# Substitutions in a minibinder against a Bacillus YolD-like protein

Target, a YolD-like family protein from Bacillus (possibly a single domain): MMLPEHVSLLRELESNRNRMKRPVLDMSQIEDMERVICEAMEFNMPVQFAVFKPLPFLNGVEMGEVIYIEGKIHYINQTRKVFHVVDSKGDTNLIKFEDVVGVKAK

Starting binder, 80 residues: SLFDLFDKIAEKVKEILEKNDGEIDEEEGELDPDDLDYLDPNGITLIMIVTAKGKEYRVIVRIYKDKNGKAKFRAKVKPL

Folding the sequences together gives this model.
Amino acid sequence: MMLPEHVSLLRELESNRNRMKRPVLDMSQIEDMERVICEAMEFNMPVQFAVFKPLPFLNGVEMGEVIYIEGKIHYINQTRKVFHVVDSKGDTNLIKFEDVVGVKAK
Amino acid sequence: SLFDLFDKIAEKVKEILEKNDGEIDEEEGELDPDDLDYLDPNGITLIMIVTAKGKEYRVIVRIYKDKNGKAKFRAKVKPL
Repeated sequence: MMLPEHVSLLRELESNRNRMKRPVLDMSQIEDMERVICEAMEFNMPVQFAVFKPLPFLNGVEMGEVIYIEGKIHYINQTRKVFHVVDSKGDTNLIKFEDVVGVKAK
Repeated sequence: SLFDLFDKIAEKVKEILEKNDGEIDEEEGELDPDDLDYLDPNGITLIMIVTAKGKEYRVIVRIYKDKNGKAKFRAKVKPL
């Protein structure tokens, strides 16, 4: 039987398992991502967005998790800085430009 | 970056929308060719939502390089 303090530590480790710092993309990664976005918009291709979802700061460091949204880019809204991405169910997902950390063709 | 390019185009499109009372039919503008380094030579066409004077417009934007290598965009308001 585990001691209470061992259970608390395990829960803390599990809680932190999906948390990460905002990914920092190098120039090559940014250029590749931008090319995929351009191609997807031109040919109306489905893509998978990797989207950083920030959580509260930890020790002054931005922490968050990456979620994945698949769909086709219908519009960009430059005033709101979002992609309008429609998934296979026909639902629109608004994805902020600044939160995109990856894009893959599907 | 691509998003900086979108900002520059959106500001130019907003300016054109304001001057033409929300009507754009094949208006053209110039871009910095360095902003297009990541684009395929074929360019791209997209639909951009731009707000001008409190109204949202759906604008078809073609981004491309001309025969002389100059970077340009062409914009047309999408009919309702």

The site combines a target helix bearing Glu34, Ile37 and Cys38, a strand running through Tyr75, Ile76 and Asn77, the loop after it, and nearby Phe83 and Phe97. The binder pairs its second strand with the target strand and lays its N-terminal residues across the adjoining hydrophobic surface. All structures and binding effects here are predicted by computation, and none is measured.

## 1. Isoleucine 49 to tyrosine

Binder Ile49, in the second strand, touches target Tyr75 and Asn77 and shares backbone hydrogen bonds with Ile76 and Gln78. The mutant ranks far lower. It has no reliable placement on the target, suggesting that the ring is too bulky for the paired strands.

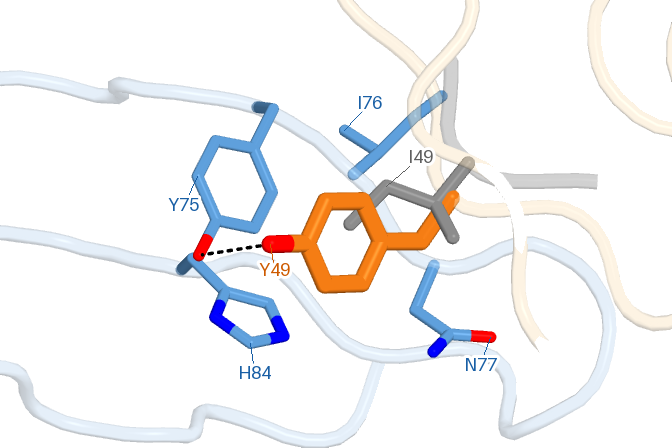
Isoleucine 49 to tyrosine, with the old side chain gray, the new one orange, and target Tyr75, Ile76, Asn77 and His84 blue. Only one of the repeated predictions is pictured each time, with dashes for its possible hydrogen bonds; some don't hold up in repeat predictions, and the text doesn't count them.

## 2. Asparagine 42 to alanine

Asn42, in a binder loop, only grazes target Glu42. Alanine is disfavored by the calculation, and the bound arrangement becomes uncertain. So faint a contact does not explain this, though the amide may help shape the loop.

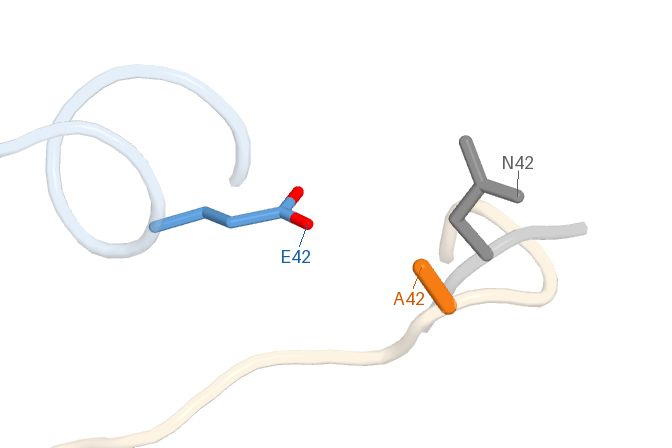
Asparagine 42 to alanine, near target Glu42.

## 3. Glutamate 56 to arginine

On the binder's third strand, Glu56 forms a salt bridge with target Arg80. By the model, this mutant is much less likely to bind. No dependable complex emerges, plausibly because attraction to Arg80 becomes repulsion.

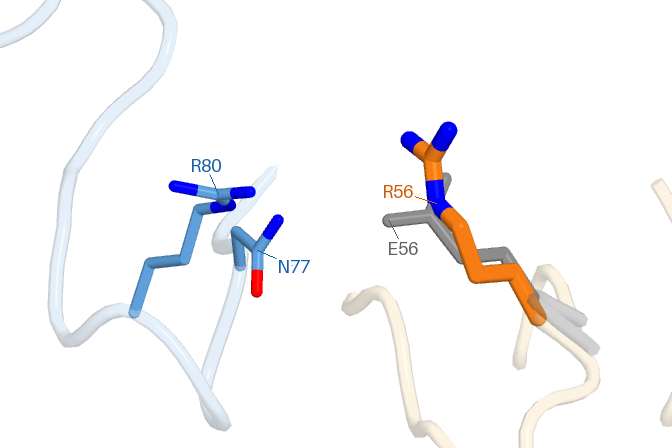
Glutamate 56 to arginine, with target Asn77 and Arg80.

## 4. Aspartate 40 to proline

Binder loop residue Asp40 has no lasting contact with the target. The modelled interface improves greatly, and this mutant becomes the parent sequence for the next substitution. Pro40 rests against target Glu39, while target Glu42 gains a backbone hydrogen bond with binder Thr45 and a salt bridge with binder Arg62. Proline may stiffen the loop, and removing a negative charge beside an acidic helix may also help.

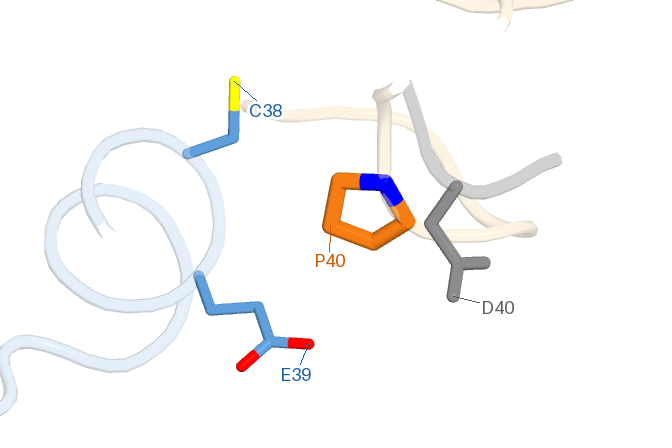
Aspartate 40 to proline, beside target Cys38 and Glu39.

## 5. Threonine 51 to proline

Thr51, in the binder's second strand, touches target Thr79 and hydrogen-bonds to it through both backbone and side chain. The substitution ranks lower. Pro51 keeps the contact but loses the bonds, a likely cost of having neither an amide hydrogen nor a hydroxyl.

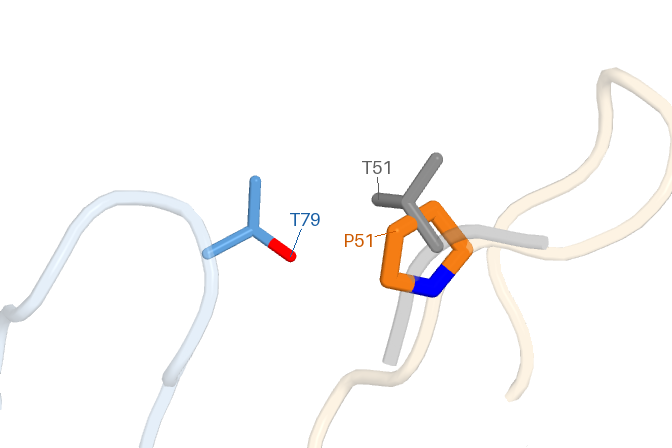
Threonine 51 to proline, next to target Thr79.

## 6. Tyrosine 38 to phenylalanine

From a binder loop, Tyr38 brushes target Glu34, Arg35 and Cys38. The calculation favors phenylalanine, which joins Pro40 in the parent sequence. The ring now settles against target Cys38, perhaps because there is no longer a polar hydroxyl to accommodate.

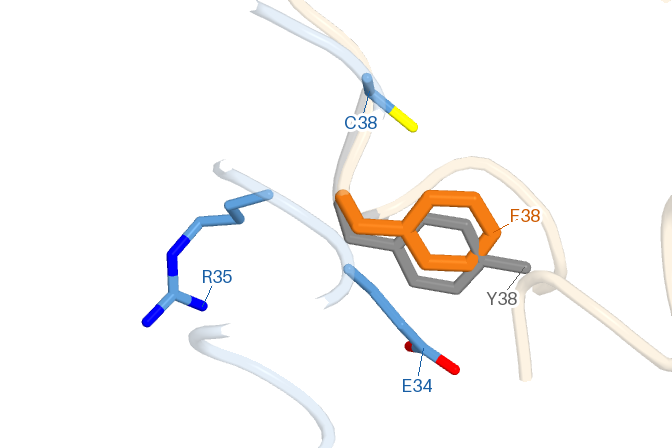
Tyrosine 38 to phenylalanine, with target Glu34, Arg35 and Cys38.

## 7. Phenylalanine 38 to tryptophan

Binder Phe38 lies against target Cys38. With tryptophan, the design is expected to be a much weaker binder. Trp38 still reaches that cysteine, but binder Leu39 loses it, and binder Ile44 parts from target Glu42. The larger ring probably displaces its neighbors.

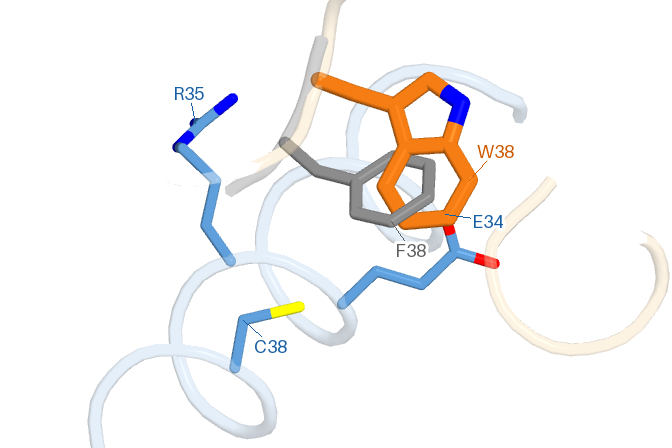
Phenylalanine 38 to tryptophan, with target Glu34, Arg35 and Cys38.

## 8. Isoleucine 47 to alanine

Ile47, in the binder's second strand, contacts target Tyr75 and pairs its backbone with Ile76. The modelled interface deteriorates. Ala47 retains both interactions, yet binder Met48 loses contact with target Gln78, and binder Ile49 and Thr51 lose backbone bonds to target Gln78 and Thr79, respectively. A branched side chain may hold the strand in position better than alanine.

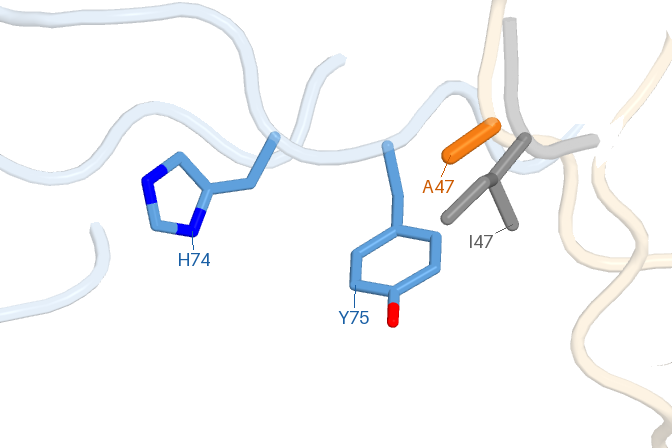
Isoleucine 47 to alanine, alongside target His74 and Tyr75.

## 9. Leucine 2 to tyrosine

Near the binder's N-terminus, Leu2 touches target Glu34, Ile37 and Cys38 and makes a backbone hydrogen bond to Glu34. Tyrosine is strongly disfavored by the calculation. It keeps these interactions except the one with Ile37. Binder Phe3 gains target Glu34 and binder Phe6 gains target Cys38, but binder Phe38, Leu39 and Pro40 all leave that cysteine. The large ring seems to fit poorly against this helix.

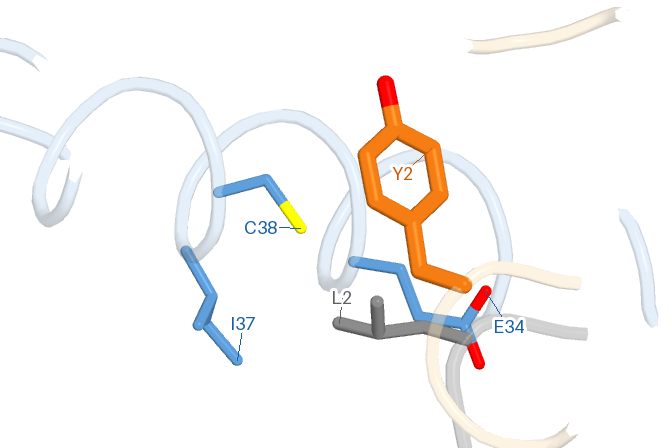
Leucine 2 to tyrosine, with target Glu34, Ile37 and Cys38.

## 10. Leucine 2 to histidine

The parent sequence still has Leu2 against target Glu34, Ile37 and Cys38. The histidine mutant ranks higher and is carried forward. The binder shifts, with His2 moving to target Glu98 and binder Phe3 gaining target Met33, Glu34 and Ile37. Binder Leu39 and Pro40 lose target Cys38. A plausible reading is that the more polar histidine yields the helix surface to Phe3, outweighing those losses.

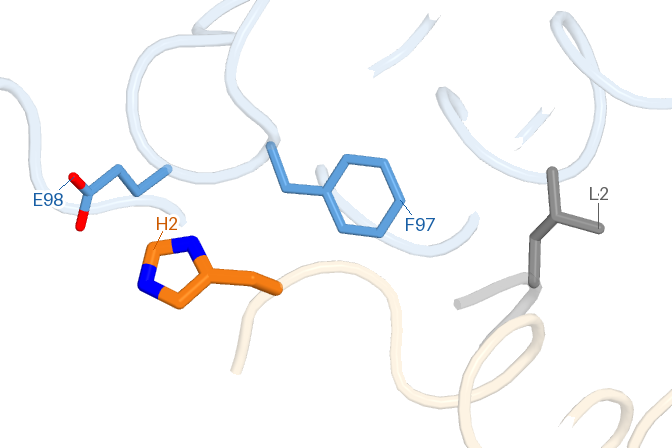
Leucine 2 to histidine, with the old binder overlaid on the new pose near target Phe97 and Glu98.

## 11. Glutamate 56 to lysine

Binder Glu56 now only skims target Thr79 and Arg80. Lysine makes binding far less likely, by the model. It finds no stable partner, and binder Arg58 loses contact with target Tyr75. As with arginine, positive charge near target Arg80 is the probable liability.

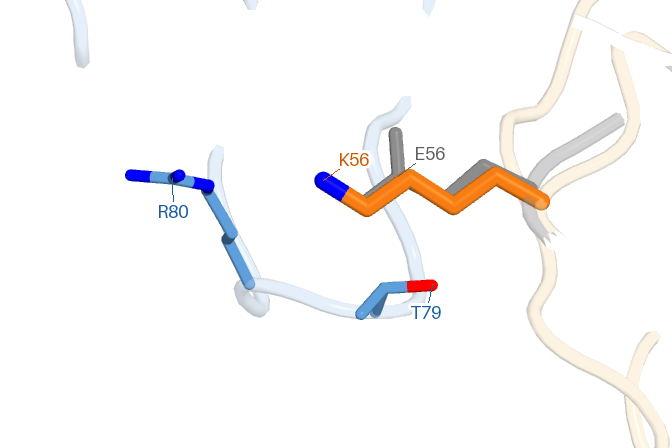
Glutamate 56 to lysine, near target Thr79 and Arg80.

## 12. Leucine 5 to phenylalanine

Leu5, in the binder's first helix, touches target Glu34 and makes a backbone hydrogen bond to it. The ranking is essentially unchanged, so leucine stays. Phe5 keeps both interactions and adds target Cys38, while binder Phe38 and Pro40 pick up target Glu34 and Glu39, respectively. Loss of the hydrogen bond from binder Asp7 to target Gln78 may offset these gains.

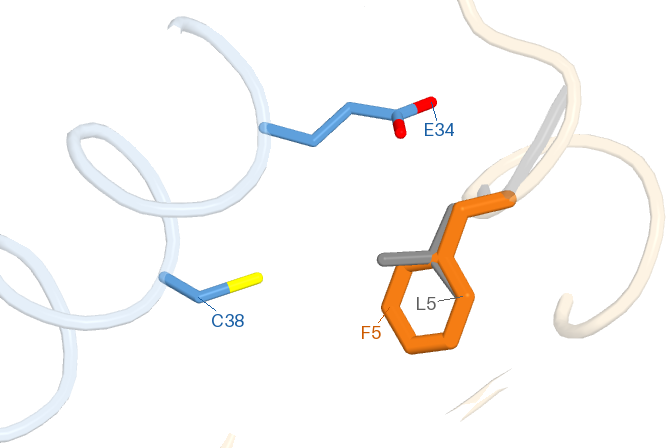
Leucine 5 to phenylalanine, beside target Glu34 and Cys38.

## 13. Isoleucine 49 to glycine

Binder Ile49 still covers target Tyr75 and Asn77 within the strand pairing. The modelled interface deteriorates sharply. Gly49 bonds to the backbone of target Ile76, Gln78 and Thr79, but the side-chain packing is gone, and binder Phe6 loses target Glu34. Together with the tyrosine result, this suggests a need for a medium-sized, strand-forming side chain.

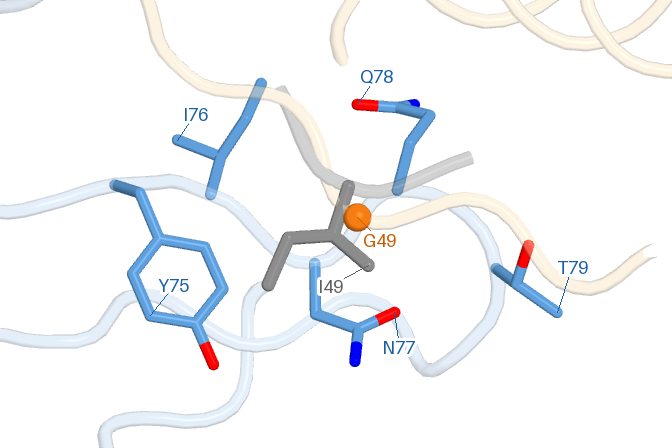
Isoleucine 49 to glycine, along target Tyr75 through Thr79.

## 14. Histidine 2 to phenylalanine

Binder His2 leans on target Glu98. A much weaker binder is expected from this substitution. Phe2 spreads over target Ile30, Met33, Glu34, Ile37, Phe83 and Phe97, and contacts form elsewhere with target Gln78 and Cys38. However, binder Phe3 loses target Met33 and Val100, and binder Asp4 loses its backbone bond to target Glu34. The new ring appears to compete with Phe3 for the same surface.

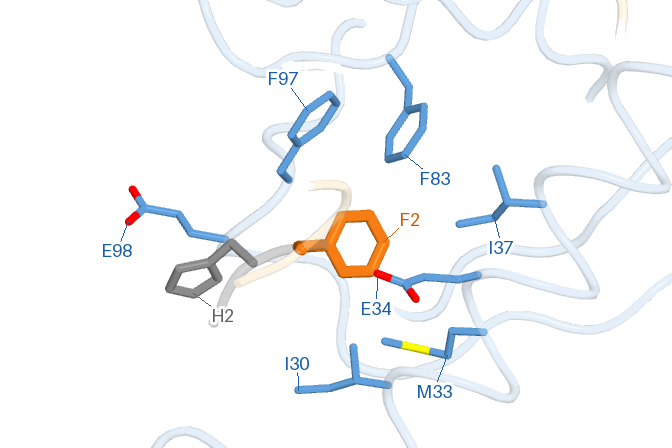
Histidine 2 to phenylalanine, among target Ile30, Met33, Glu34, Ile37, Phe83, Phe97 and Glu98.

## 15. Alanine 71 to proline

Ala71, in the binder's fourth strand, makes no persistent target contact. The mutant ranks about level with the parent sequence, which is retained. Pro71 also stays clear of the target, which probably accounts for the indifference.

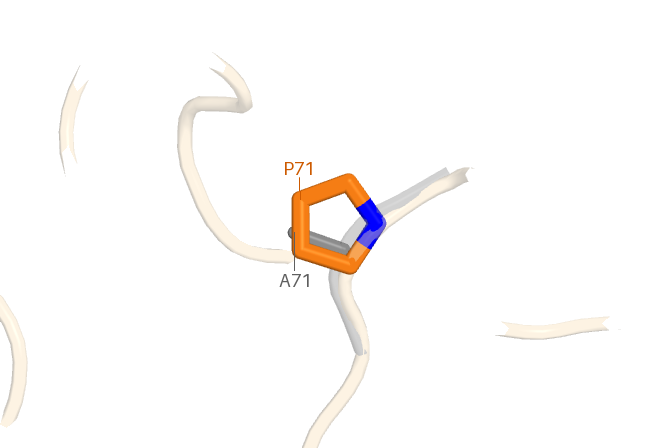
Alanine 71 to proline, with no target residue close enough to draw.

## 16. Aspartate 4 to glutamate

Asp4, in the binder's first helix, makes a backbone hydrogen bond to target Glu34. The calculation heavily disfavors glutamate. The bond survives, so the contacts offer no explanation, although the shorter aspartate may better stabilize the start of the helix.

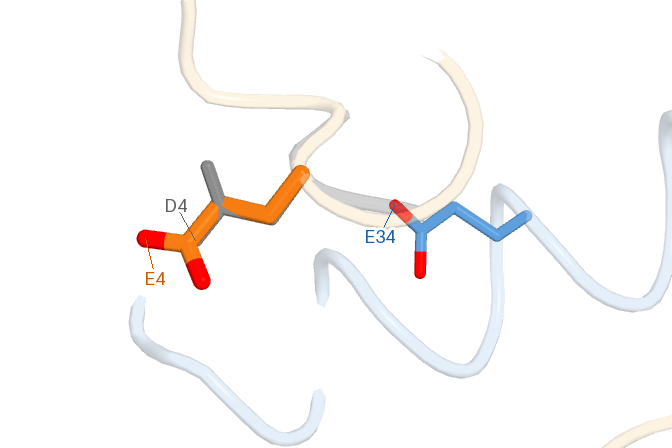
Aspartate 4 to glutamate, next to target Glu34.

## The best design and what the target wants

Top-ranked sequence: SHFDLFDKIAEKVKEILEKNDGEIDEEEGELDPDDLDFLPPNGITLIMIVTAKGKEYRVIVRIYKDKNGKAKFRAKVKPL

This design combines aspartate 40 to proline, tyrosine 38 to phenylalanine and leucine 2 to histidine. It ranks far above the start, and its interface is predicted with confidence.

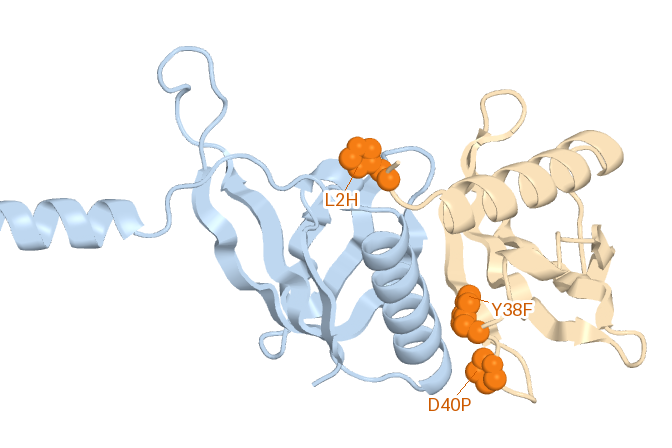
The final complex, with the target pale blue, the binder pale orange and the substituted side chains as orange spheres.

The predictions favor a binder strand paired with target Ile76 and Gln78, with isoleucines at binder positions 47 and 49 covering target Tyr75, and a threonine at 51 bonding to target Thr79. Alanine at 47, glycine or tyrosine at 49, and proline at 51 all rank lower.

Binder Phe3 and Phe6 cover the hydrophobic surface around target Ile37 and Phe83, though neither is varied here. Beside them, the model prefers histidine at position 2 to leucine, tyrosine or phenylalanine, and aspartate at 4 to glutamate. In the binder loop facing target Cys38, it favors phenylalanine at 38 over tyrosine or tryptophan, proline at 40 over aspartate, and asparagine at 42 over alanine.

In the final model, binder Asp7 and Arg62 form salt bridges with target Lys81 and Glu42, respectively. Near target Arg80, the predictions favor keeping binder position 56 acidic and avoiding lysine or arginine.